Designing a nanobody against a Methanocella PspA-associated domain-containing protein

The target is a PspA-associated domain-containing protein from Methanocella, possibly a single domain of it: MIIRIMNENQYIVPSLYYDDINRLDNEIVKLIAKGDREGFKEKYGELIALVRKNGVPMDVKTLKESDLIIPPADLTFEEAQKIFTGEGLIPG

The starting binder is a nanobody of 114 residues: QVQLVESGGGLVQAGGSLRLSCAASGSTYRIYYMGWYRQAPGKQRELVAAIDVFGSTEYADSVKGRFTLSRDNAKNTVYLQMNSLKPEDTAVYYCNVGGSWGYWGQGTQVTVSS

Predicted complex (target, then binder):
């Protein structure tokens, strides 16, 4: 699957990580909703690390459709709260 | 659980202009990145333009200099100003949030007559 981290890269991530990504995304949604700044910092960092560690960067200069688009790795909790009101990155 | 409402499509003569709007409602941080895709009959869907919450934009080469994407974060609404329209811009334009696994609008038809 193709995952883009904004202001960084597009990554080809093996499909075997789909459930882990979905779980982290759902946890991040809940942490933002209950105002848990430290929990967000930990789980968002974990999501970013999973993509960076297990993904292969794409050398693509043209616009390309991504399966998932993640905000920048340095997204703050305050920014996330302003953007964020829902289910998260992946439905389900 | 994001709903996308598109408006502004229609019929216009070549060289003309249209302004598309897409308002997002609902709950996801994927609203960070909103964009427009288009699909012409018999062609694959292509990304036209996208914008993040900070106003940083990306454009397909075929529309650079003619299309301008802007965003009103208070309304979670993006606006695509399409100038100098060409018949090749004829397509159904779809609003999107968060990539192909994200959320899609119903689409709005843009037809550019020669």

The site combines a target strand (L68 to I70), the loops flanking it, nearby R4 and M6, and helical residues including D25, V29 and I83. The nanobody's CDR3 loop pairs backbone to backbone with target S66, D67 and I69, while CDR1 reaches the helices and CDR2 and the framework supply salt bridges. Numbering is sequential along each chain and follows no antibody scheme.

All structures and binding outcomes here are computed predictions, with nothing measured in the laboratory. Each step makes a change to the parent sequence, meaning the best design so far.

Step 1. Problem: Is the Y32I variant a poorer binder than the parent sequence? Solution: Yes, it is predicted to be far poorer. In CDR1, Y32 rests against target M6, P71, P72 and I83, whereas the isoleucine variant has no reliable bound position. Aromatic rings stack well on prolines, and a shorter, branched side chain probably cannot cover this patch.

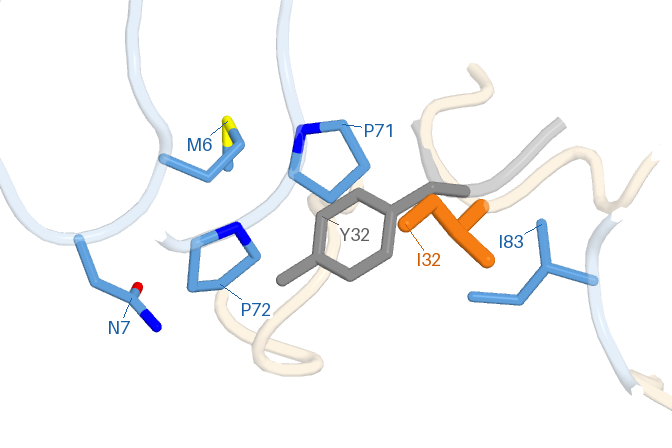
Y32I laid onto the parent's pose near target M6, P71, P72 and I83, with the old side chain gray, the new one orange and target residues blue. Here and below, any dashes link polar atoms that lie close in one sampled model; only those that persist from model to model count as bonds in the text.

Step 2. Problem: How does R30L affect the binder compared with the parent sequence? Solution: The variant is predicted to outperform it. This CDR1 position trades arginine's contact with target L68 for leucine's with I70. Arginine has no salt bridge here, so a nonpolar side chain plausibly suits the hydrophobic strand better. R30L joins the parent sequence.

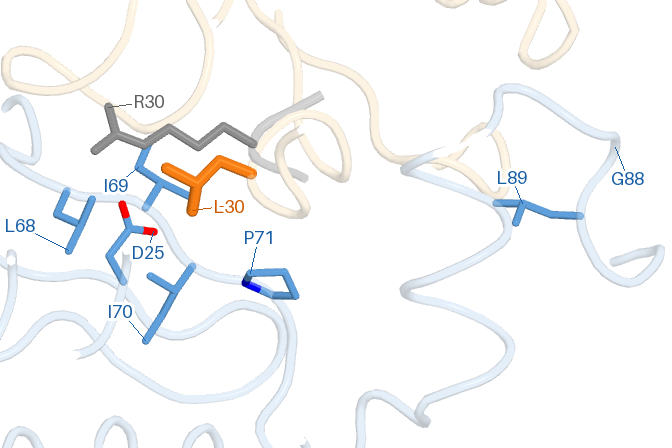
R30L beside target L68, I69, I70 and P71.

Step 3. Problem: Could L30M cost the binder some of its grip? Solution: Yes, the predicted grip loosens greatly. L30 lies against target I70, but with methionine the binding arrangement becomes uncertain. Both residues are nonpolar, which suggests that leucine's compact, forked shape matters.

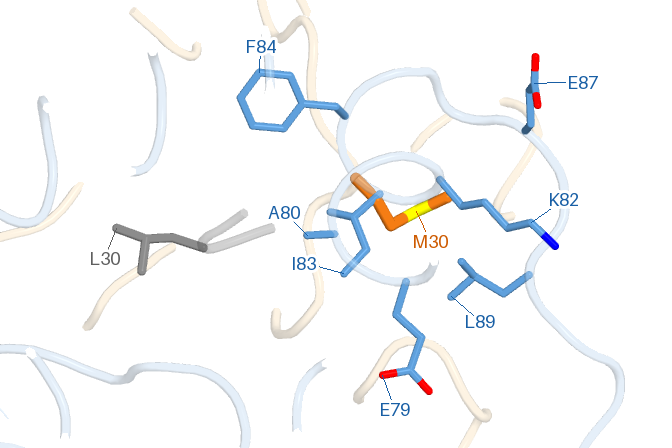
L30M laid onto the parent's pose, with target I83, F84 and L89.

Step 4. Problem: Does Y32N raise, lower or preserve binding? Solution: It sharply lowers predicted binding. Y32 now meets target L75 as well as M6, P71, P72 and I83, while asparagine yields no dependable complex. A small polar amide seems ill suited to this nonpolar surface, and together with Y32I the result points to a need for the broad ring.

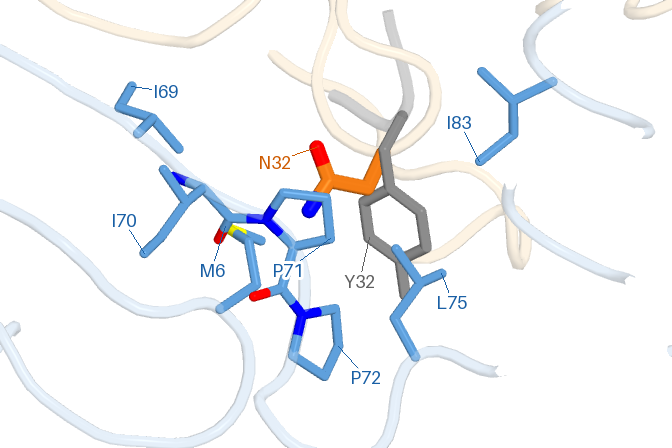
Y32N laid onto the parent's pose near target M6, P71, P72, L75 and I83.

Step 5. Problem: Is E58Q a gain, a loss or neutral for binding? Solution: A large predicted loss. E58 in CDR2 forms a salt bridge with target R4, and the glutamine variant cannot be placed with confidence. Glutamine keeps nearly the same shape, so the missing negative charge is the likely cause.

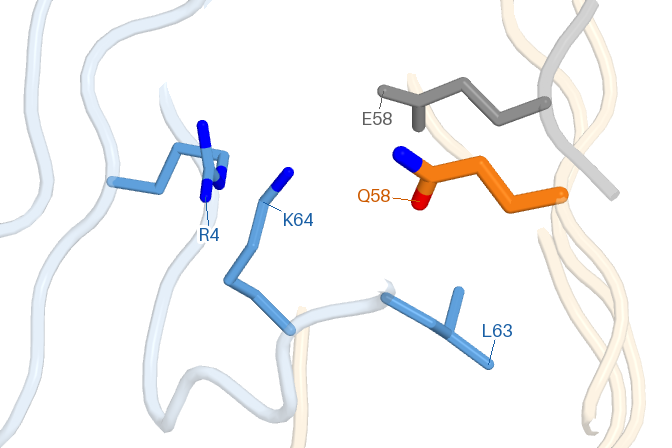
E58Q beside target R4, L63 and K64.

Step 6. Problem: Does Y33F bring about stronger binding than the parent sequence? Solution: No, computed binding weakens greatly. Y33 in CDR1 hydrogen-bonds to target R4 and leans on M6 and I69. Phenylalanine lacks only the hydroxyl, yet no convincing complex emerges. As in the previous step, a polar link to target R4 appears important.

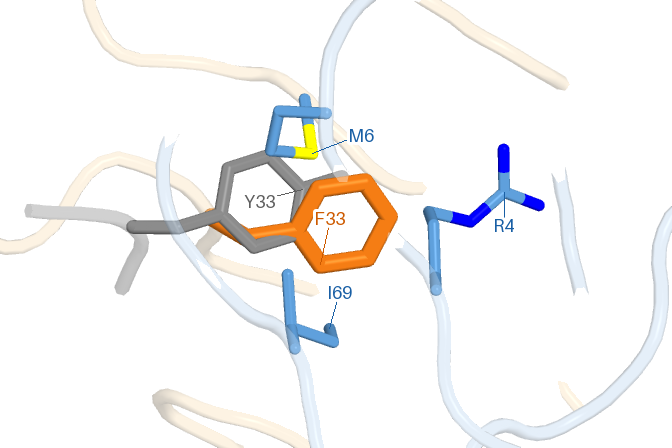
Y33F beside target R4, M6 and I69.

Step 7. Problem: Is the G98Y variant a poorer binder than the parent sequence? Solution: Yes, it is expected to be much poorer. G98 in CDR3 shares a backbone hydrogen bond with target I69, and tyrosine leaves the docking in doubt. Tyrosine has the same backbone groups, so the trouble may be a bulky ring that holds the chains apart or reshapes the loop.

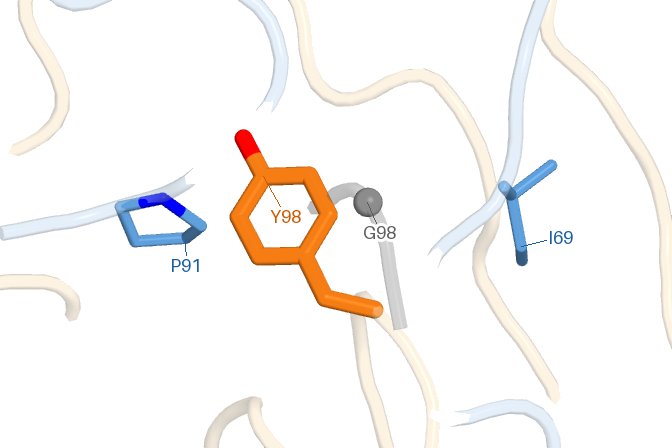
G98Y beside target I69 and P91.

Step 8. Problem: How does G99V affect the binder compared with the parent sequence? Solution: The variant is predicted to underperform it badly. G99 in CDR3 only grazes target S66, D67 and I69, but it sits between binder G98 and S100, which both bond to the target's backbone. Valine gives no trustworthy placement, perhaps because its side chain disturbs that pairing.

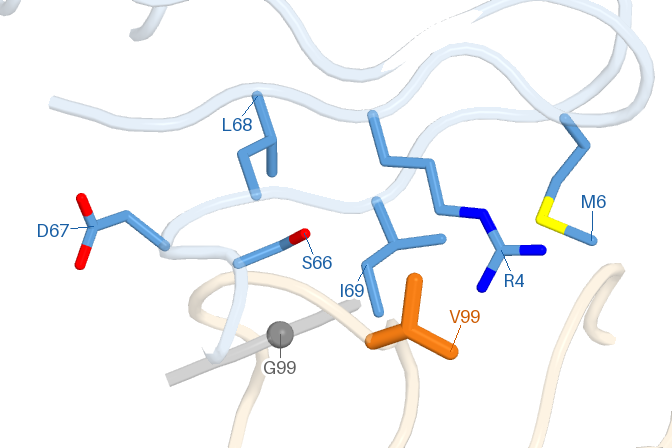
G99V laid onto the parent's pose near target R4, M6 and S66 to I69.

Step 9. Problem: Could G102N cost the binder some of its grip? Solution: Yes, the modelled grip loosens severely. G102 in CDR3 just brushes target D67, and the asparagine variant has no clear docking position. So faint a contact does not explain the result, though glycine may allow a bend that positions binder W101.

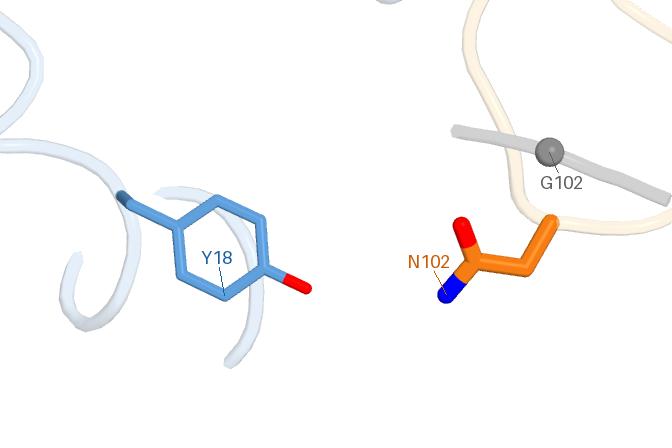
G102N laid onto the parent's pose near target Y18.

Step 10. Problem: Does G99P raise, lower or preserve binding? Solution: It lowers predicted binding steeply. Glycine's light contact with target S66, D67 and I69 gives way to an uncertain complex. Proline restricts the backbone and lacks an amide hydrogen, which probably makes it a poor fit for this strand-like stretch of CDR3.

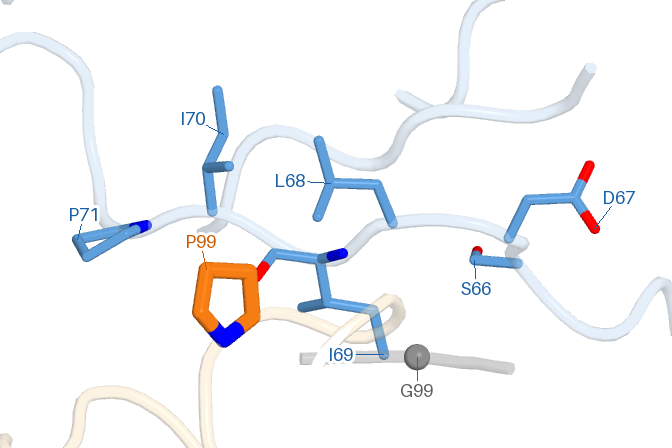
G99P laid onto the parent's pose along target S66 to P71.

Step 11. Problem: Is W101P a gain, a loss or neutral for binding? Solution: A heavy computed loss. W101 in CDR3 presses against target M1, Y18 and D67 and makes a backbone hydrogen bond with D67. With proline, no reliable interface is found. The change removes both a large ring and a backbone hydrogen-bond donor, and either could be responsible.

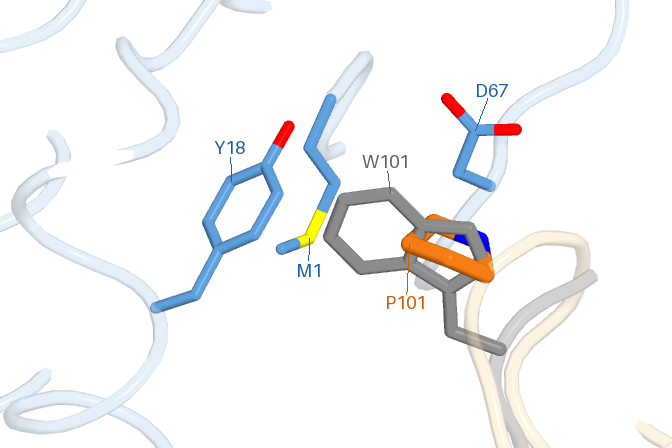
W101P beside target M1, Y18 and D67.

Step 12. Problem: Does T28L bring about stronger binding than the parent sequence? Solution: No, predicted binding is far weaker. T28 in CDR1 skims target V29, I83 and F84. These nonpolar neighbours might seem to welcome leucine, but the variant cannot be docked with any certainty. The contacts offer no clear reason, although the loop may need a small or polar residue here.

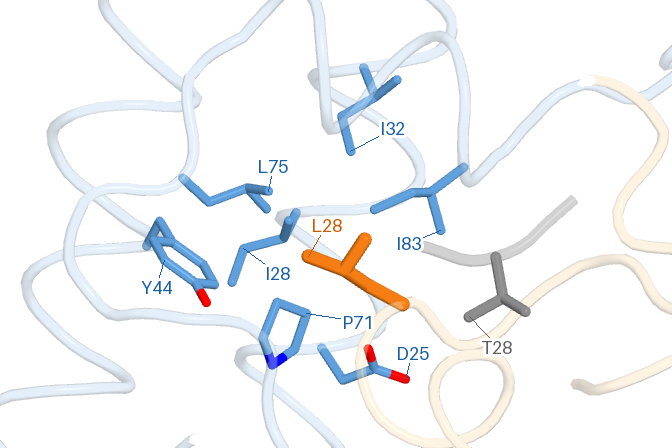
T28L with target D25, I28, I32, Y44 and I83.

Step 13. Problem: Is the S27L variant a poorer binder than the parent sequence? Solution: Yes, it is modelled as far poorer. S27 in CDR1 sits against target F84, while leucine leaves the binder's position unresolved. Leucine usually pairs well with phenylalanine, so the difficulty may be limited room or an altered loop shape.

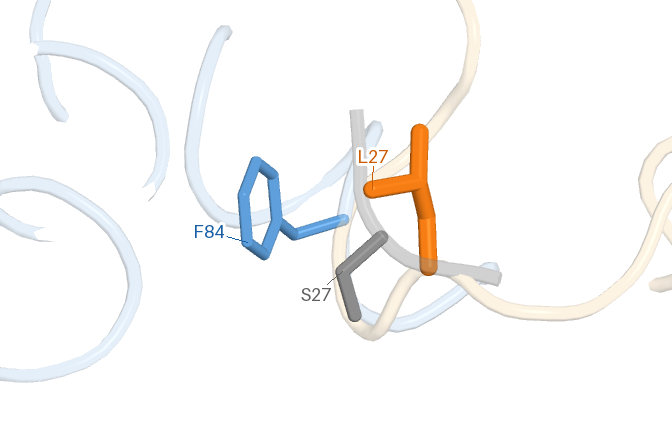
S27L laid onto the parent's pose near target F84.

Step 14. Problem: How does I31L affect the binder compared with the parent sequence? Solution: The variant is predicted to outperform it by a wide margin. Either side chain at this CDR1 position makes only glancing contact with target I83, but neighbouring binder L30 now reaches target L68 as well as I70. Moving the branch point away from the backbone may let the loop settle better against the strand. I31L joins R30L in the parent sequence.

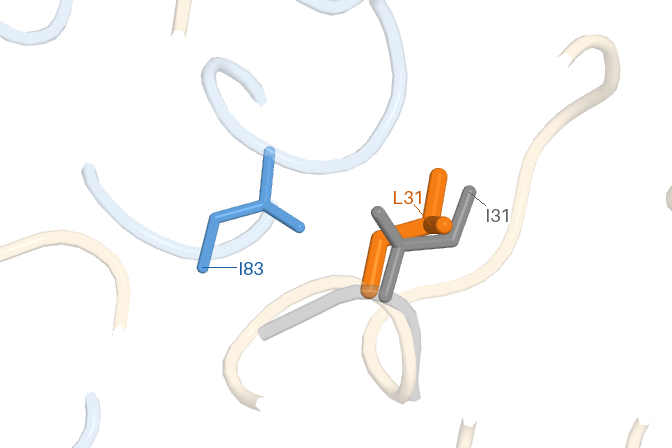
I31L beside target I83.

Step 15. Problem: Could G99S cost the binder some of its grip? Solution: Yes, the predicted grip loosens drastically. G99 lightly touches target S66, D67 and I69, and even a residue as small as serine produces no credible complex. With valine and proline faring similarly, this position seems to require glycine's backbone freedom or its lack of a side chain.

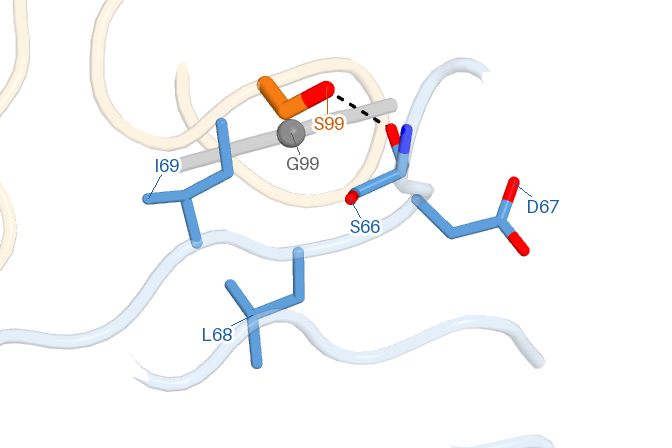
G99S beside target S66, D67, L68 and I69.

Step 16. Problem: Does L30V raise, lower or preserve binding? Solution: It greatly lowers computed binding. Leucine nestles against target L68 and I70, whereas valine loses both and only grazes I69. Valine is probably too short to reach them. Since the longer methionine also does poorly, the site appears to select for shape as well as nonpolar character.

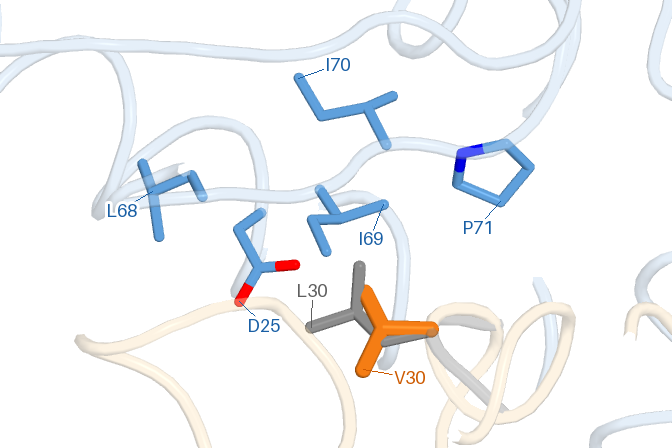
L30V beside target L68, I69 and I70.

Step 17. Problem: Is T28H a gain, a loss or neutral for binding? Solution: A predicted loss. In place of threonine's faint contacts with target V29, I83 and F84, histidine hydrogen-bonds to target D25 and rests on V29. Elsewhere, binder N76 gains a hydrogen bond to the backbone of target I83, while binder V53 loses its contact with target L89. The larger residue may shift the binder at a cost that the new bonds do not repay, and the parent sequence keeps T28.

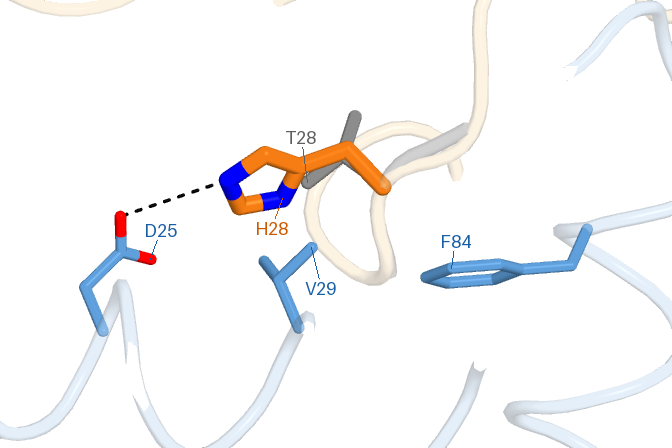
T28H beside target D25, V29 and F84.

The best design carries R30L and I31L. It is predicted to bind far better than the starting nanobody, with moderate confidence in the modelled interface.

Its sequence is: QVQLVESGGGLVQAGGSLRLSCAASGSTYLLYYMGWYRQAPGKQRELVAAIDVFGSTEYADSVKGRFTLSRDNAKNTVYLQMNSLKPEDTAVYYCNVGGSWGYWGQGTQVTVSS

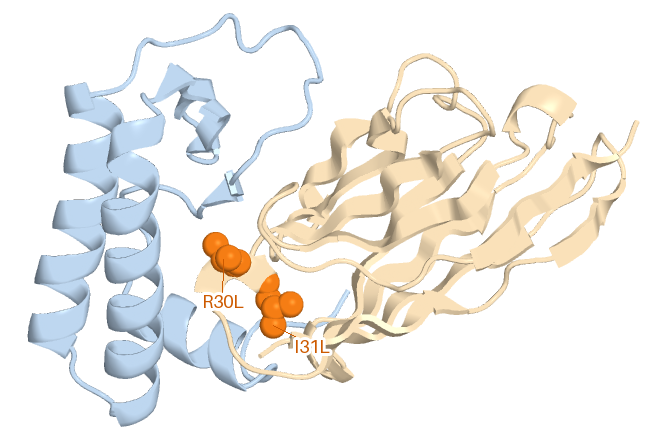
The final complex, with the target pale blue, the binder pale orange and the side chains that differ from the start as orange spheres.

Against this target, the predictions favor a CDR1 that closely fits the nonpolar surface. That means leucine at binder position 30 against target L68 and I70, leucine at 31 apparently supporting it, and the ring of Y32 over target M6, P71, P72 and I83. They also favor keeping both partners of target R4, the hydroxyl of binder Y33 and the negative charge of E58.

In CDR3, they favor backbone pairing with target S66, D67 and I69, with glycines at binder positions 98, 99 and 102 and W101 against target M1 and Y18. Binder Y29, Y37, R45, V53 and S100 also contribute to the modelled interface, though no step tests them.

The predictions argue against replacing those glycines, enlarging binder S27 or T28, and treating nonpolar residues as interchangeable. A position that hardly touches the target can still matter greatly, and extra hydrogen bonds do not ensure stronger predicted binding.